The binder covered a mostly helical surface of an O-methyltransferase from Francisellaceae. Nonpolar P145, I148, V183, L186 and V187 lay among polar N146, N149 and Q190, beside a loop running from K178 to E182.

Target sequence: MSIKSLFKSSSLDDYIDTNSVKLDVIAQQLFNKAKNDELSHMLSSPNQLQLLSLLLKIINVKRVLEIGVFRGFSTLVMAQALADDATIEACDIGYEYLKPYEHFWQQAKVEHKINLNIAPALETLDRFLQQQLKFDFVYIDADKPNYINYYEKALALMDSGGLIAIDNVLWSGRVADKSNNEVNTLVIRQLNNLIHDDKRVDACIIPIGDGINLLRKR

The starting design, a 70-residue minibinder, laid its first helix across this surface: RRYDYTDEEQAVLVKFLLVYGDSGKIIDFKGMSDDEKAKALKEYIRANKDLAKKYGLKEEDAEAIARLIR

Backbone model:
């Protein structure tokens, strides 16, 4: 039995989705197109993005760093939550998954908030460090092997009080399976342990979607 | 709660994971014995010398890492 099936056994997941998710027409159209496309399992959960949208507003985020764009669903939802003078530095190694979807940003009139960076993310983050850029909010949803590297660079790109949200931290329950020592599982398990002991942050794992490790830099 | 590693095992594992992520080079251990994994890890560390030096990963760590991954 997976961790996700425990939450569904009471119809509670359906109730939460019904009472939590609020996508506008354009975000709903992007989500529907992406759900019917290849690799739909890589999409961010709308419920998780509703949480991120709320957090962006609570702390009045002005500069977002997004590591992992894919088809731009999370990018769209976050851009819609941001004030007109706020920006997203959106990082992905490739453009091909985004290309058929990028027009949704224009339709939603948020494309001016989004700066797309197509390169290996570690190179982009090193450039930002050299430029001494700082971010209020970092969303990590990319290649799992680099999650520990992304975490360390995100903290360096942030002043005290900023938030980091890391997706897929439960890895479909594999992090709790004692017999699973696959490399991606090891990365995520070790990342969660490092964050728990890290005196630079206050952190909490939120069991929504495939899990978010949410942390605030002290 | 017993995916716990000793402090030494955890430190070595994190060093390998940092090199593995930064290198972008995939290594597949499926079907390998611990000895075969250790040999492959030594070759991997040699092929990624600059990153290994950056994160403090040594060839002699390969046997410990081999026992920790599948």

All structures and binding outcomes here were estimated by computation, and none was measured. Residues numbered above 100 belong to the target; the rest, including every mutated one, belong to the binder.

## Step 1: R2L, L17I, Y20H

Loop residue R2 grazed K178. In helix 1, L17 packed against I148, L186, V187 and Q190, and Y20 against P145 and V183. With these three mutations, predicted binding appeared diminished. No reliable pose emerged, so altered packing along the helix was only a possible cause.

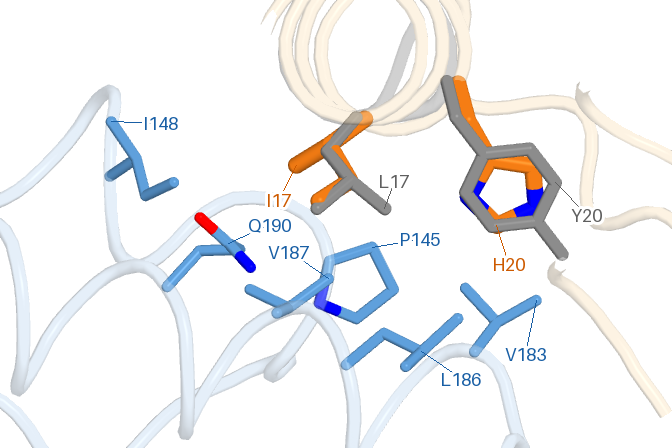
L17I and Y20H near P145, I148, V183 and L186, with old side chains gray, new ones orange and target residues blue. Each close-up shows one of several predicted models, with close polar atoms joined by dashes; only those that persist from model to model count as bonds in the text.

## Step 2: L68Y

L68, in helix 4, only brushed N181 and L186. Under L68Y, predicted affinity moved downward. The binder could not be placed with confidence, and leucine's faint contacts did not explain the loss.

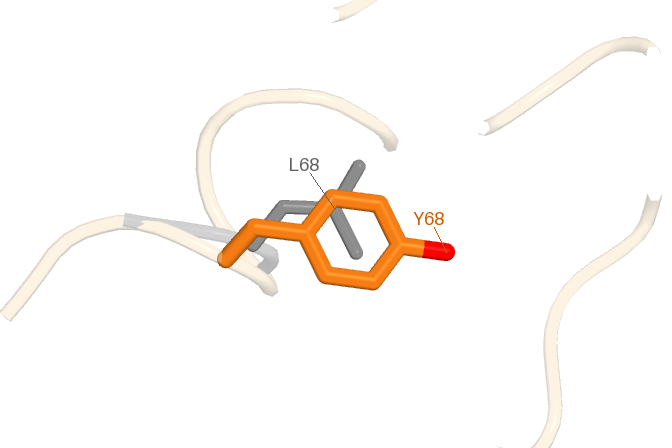
L68Y laid onto the earlier design's pose, with no target residue close enough to draw.

## Step 3: R70N

The binder's terminal residue, R70, rested against N181. It was changed to asparagine, and the computed outcome was an improvement. N70 hydrogen-bonded to the backbone of S179, N181 and E182, and its own backbone also bonded to that of N181. An amide can both donate and accept hydrogen bonds, which probably suited this loop's exposed peptide groups. The variant became the current lead.

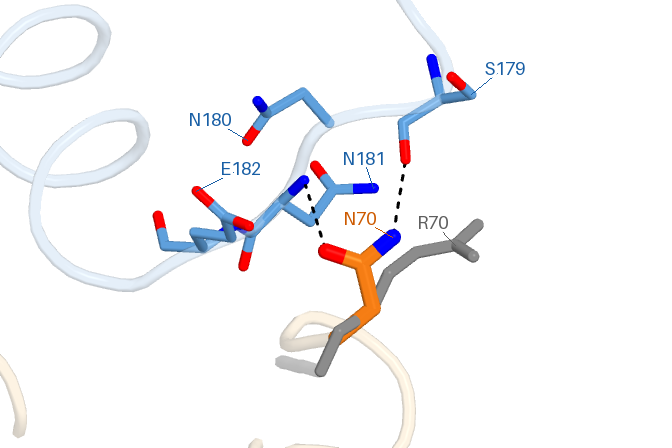
R70N beside target residues S179 to E182.

## Step 4: L68M

Consider L68M, which replaced the leucine skimming N181 and L186 with a more flexible side chain. It did not appreciably change predicted binding. Methionine touched the same pair just as lightly, and the mutation was not kept.

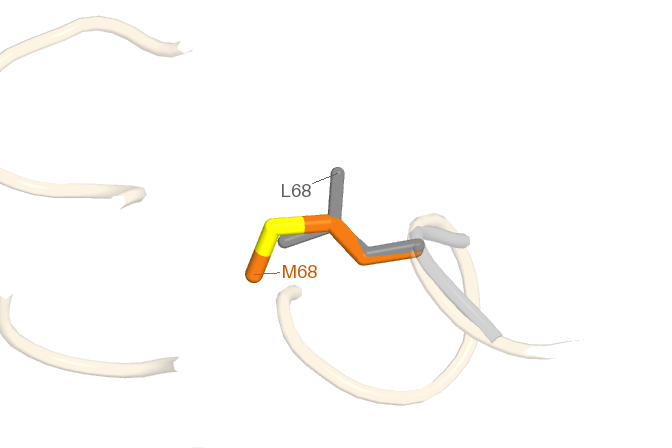
L68M, with no target residue near enough to show.

## Step 5: N70Q

N70Q lengthened the amide side chain that held the backbone of S179, N181 and E182. In its presence, modelled binding appeared essentially unaffected. Glutamine preserved those bonds and added packing against N180 and E182, suggesting that the amide mattered more than its reach. N70 stayed.

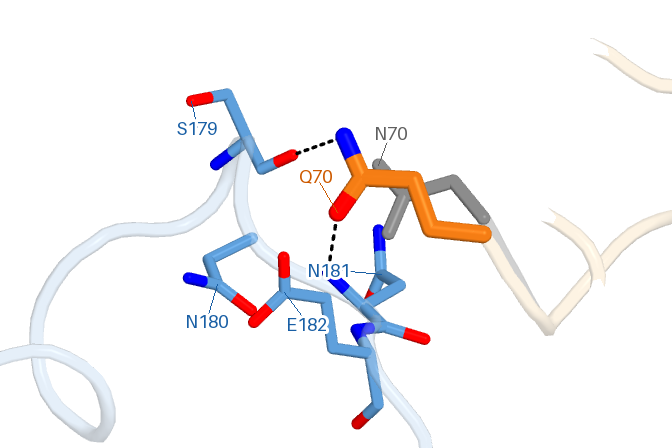
N70Q alongside S179, N180, N181 and E182.

## Step 6: R1E, L13K, L68V

R1 lay against K178, L13 in helix 1 packed on L186 and Q190, and L68 remained marginal. Under these mutations, expected affinity fell sharply, and no dependable pose was found. Placing a charged lysine against L186 may have been costly, but its effect could not be separated from the others.

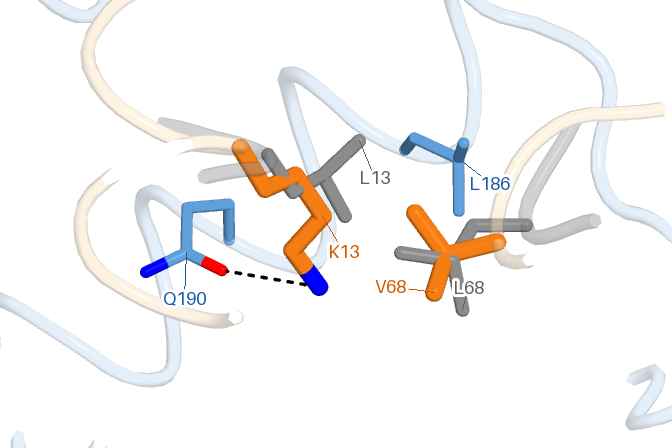
L13K and L68V, with target residues L186 and Q190.

## Step 7: G21Y

G21, in helix 1, made a backbone hydrogen bond to N146. Tyrosine was substituted, and the predicted outcome was a steep decline. The model gave no trustworthy pose. Glycine lets a helix approach a surface closely, and there was probably no room for a ring.

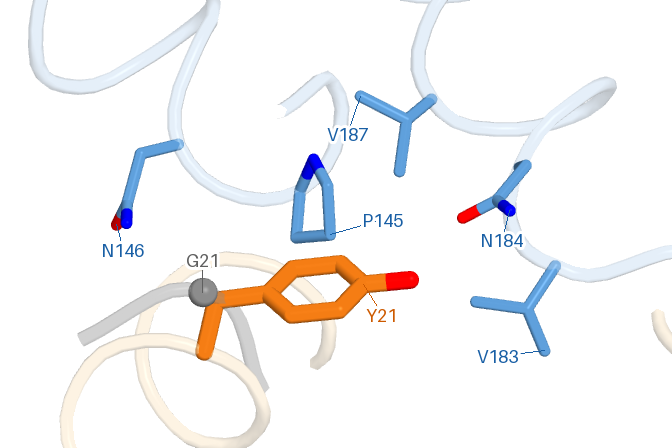
G21Y among P145, N146, V183, N184 and V187.

## Step 8: R1V, L17R, L68H

These mutations replaced R1 on K178, the lightly engaged L68, and L17 amid I148, L186, V187 and Q190. Together they badly hurt predicted binding and left the pose uncertain. Burying arginine's charge in a largely nonpolar patch was a plausible cause, though it was not tested alone.

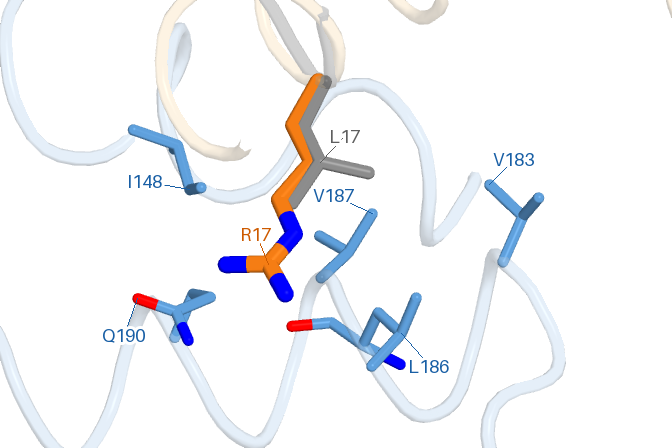
L17R laid onto the earlier design's pose, near I148, V183, L186, V187 and Q190.

## Step 9: Y5F, Q10R, L18R

Loop residue Y5 hydrogen-bonded to R189 and packed on Q190. In helix 1, Q10 hydrogen-bonded to N193 and L18 leaned on I148. With all three mutated, predicted binding appeared greatly enhanced, and this variant became the current lead.

F5 packed on L186, while R10 only skimmed Q190 and N193. R18 kept the I148 contact and bonded to N149 through both side chain and backbone. Arginine's hydrocarbon stem and polar tip plausibly suited this border between nonpolar and polar surface, although no single mutation could be credited. Elsewhere, L68 gained a backbone bond to N181, Y55 lost its bond to N149, and K54 came near the like-charged K153.

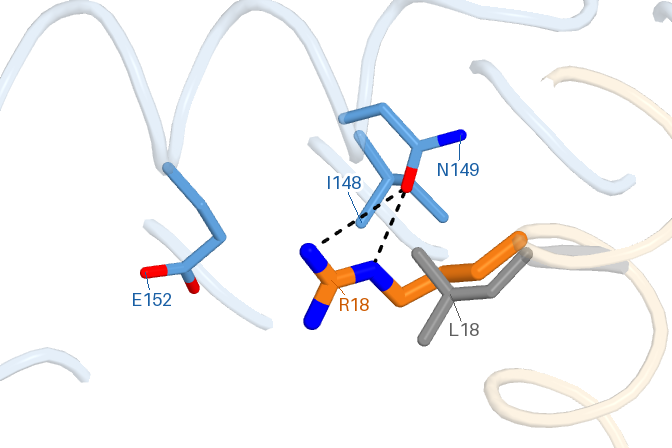
L18R next to I148, N149 and E152.

## Step 10: R2N, R18Y

R2 now made a backbone hydrogen bond to N181, and R18 engaged I148 and N149. Under R2N and R18Y, computed affinity dropped a long way. N2 merely grazed R189 and N193, and Y18 retained only I148. F16 gained V183, but L13 lost Q190, V14 lost L194 and D22 lost L122. Losing the hydrogen bonds may have shifted helix 1, and the pair was discarded.

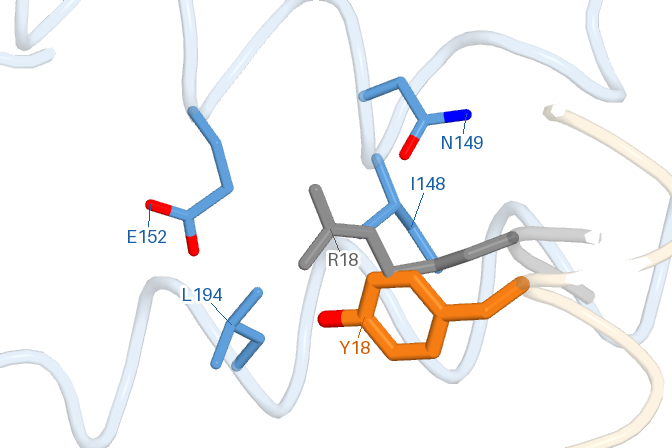
R18Y with I148, N149, E152 and L194.

## Step 11: L17F

The leucine seated among I148, L186, V187 and Q190 was enlarged to phenylalanine. The modelled result was a decline. F17 kept those partners and reached V183, but L13 lost L186. The ring probably disturbed its neighbour's packing, a reminder that extra contact need not mean a better fit.

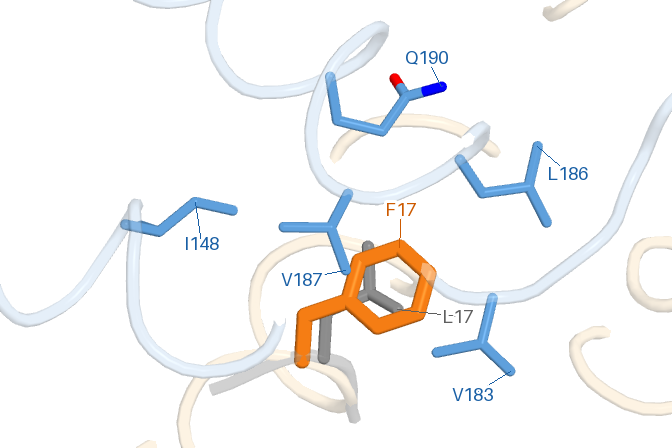
L17F against I148, V183, L186, V187 and Q190.

## Step 12: I26R, L68M

Loop residue I26 had no steady partner on the target, while L68 bonded to N181 through its backbone. Mutating both helped predicted binding, and the pair entered the current lead. R26 packed on P145, and M68 kept the backbone bond. Because L68M had been neutral in an earlier design, arginine's longer reach seemed the likelier contributor, but it was never isolated.

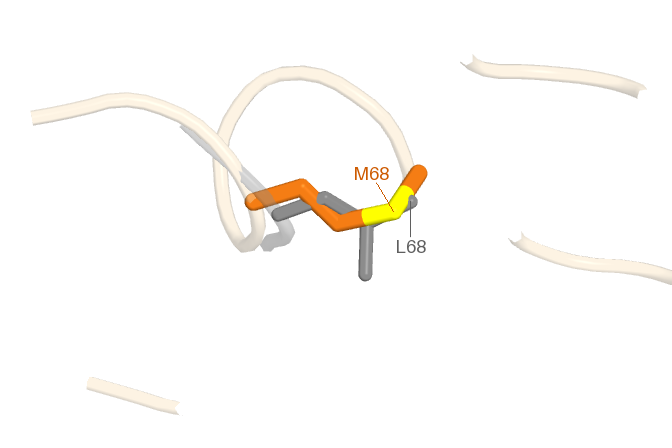
L68M, with no target residue within drawing distance.

## Step 13: I69V

I69, in the terminal loop, packed on V183 and L186. With I69V, expected binding appeared about the same. The shorter valine kept only L186, suggesting that the V183 contact added little. I69 was retained.

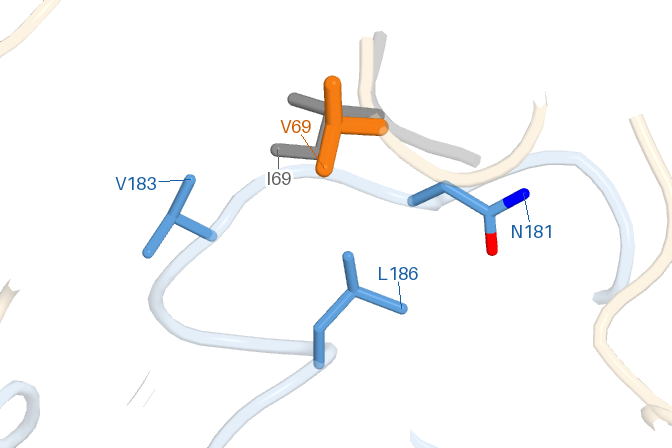
I69V near N181, V183 and L186.

## Step 14: Y3F, G21A, D22N

Loop residue Y3 lay on K178 and R189. G21 and D22 both made backbone bonds to N146, and D22 also touched L122. Under these mutations, predicted affinity moved far downward.

F3 kept its partners, but both bonds to N146 disappeared: A21 simply packed against it, and N22 bonded to N149 instead. L17 and R18 lost I148, and V14 lost L194. Even alanine's methyl group may have pushed the helix away, though D22N or Y3F could have contributed.

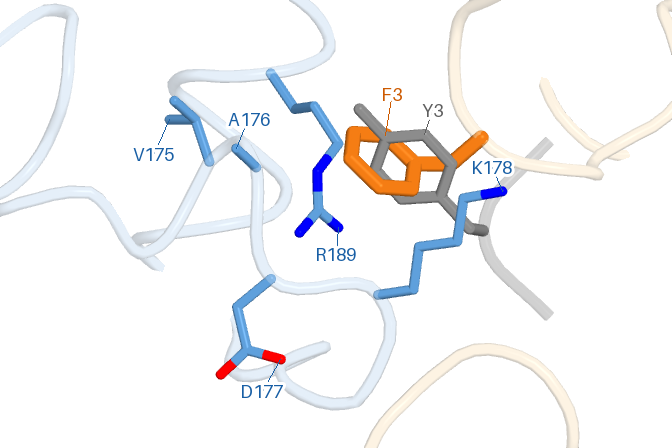
Y3F beside V175, A176, D177, K178 and R189.

## Step 15: G21E

Glutamate replaced the glycine whose backbone bonded to N146. The computed outcome was a large decline, with no credible pose. Tyrosine, alanine and glutamate differ widely in chemistry, so lack of space was the simplest explanation fitting all three.

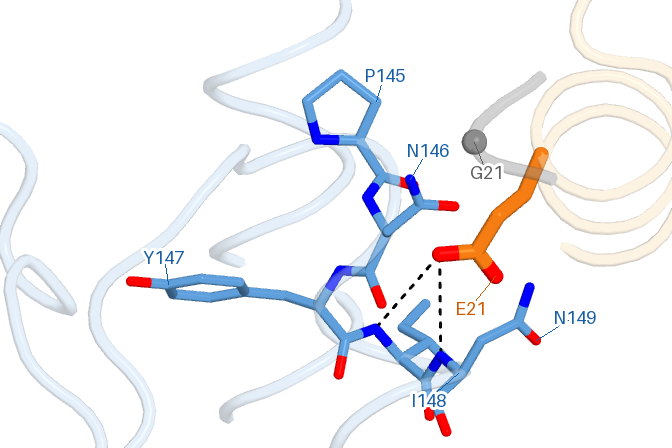
G21E near target residues P145 to N149.

## What this target wants

The best design came from step 12 and carried Y5F, Q10R, L18R, I26R, L68M and R70N. It had a confidently modelled interface and was predicted to bind far better than the start.

Final sequence: RRYDFTDEERAVLVKFLRVYGDSGKRIDFKGMSDDEKAKALKEYIRANKDLAKKYGLKEEDAEAIARMIN

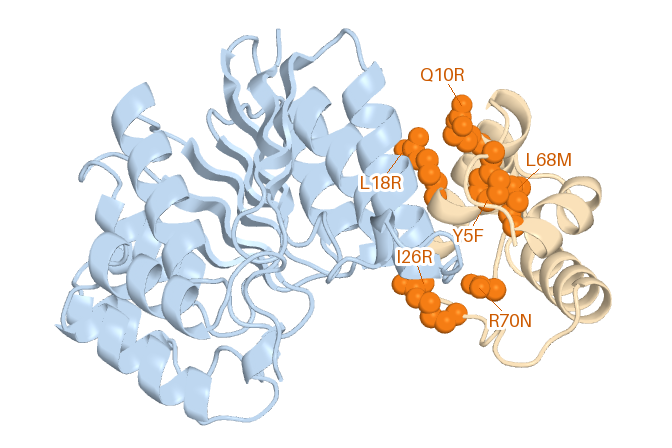
The whole final complex, with the target pale blue, the binder pale orange and side chains that differ from the start as orange spheres.

The predictions favor a closely seated helix 1, with leucines at 13 and 17 covering the patch around L186, and glycine at 21 letting the backbone at 21 and 22 reach N146. Around this core, they favor arginine at 18 spanning I148 and N149, and an amide at 70 bonding to the backbone of the S179 to E182 loop. F5 on L186, R10 on Q190 and R26 on P145 belonged to favorable combinations, though their separate worth remained unknown. Position 68 tolerated leucine or methionine, and 69 isoleucine or valine.

The predictions argue against any side chain at 21 and against aromatic rings at 17 or 68. Less firmly, since these came with other mutations, they also disfavor charges at 13 or 17 and tyrosine at 18.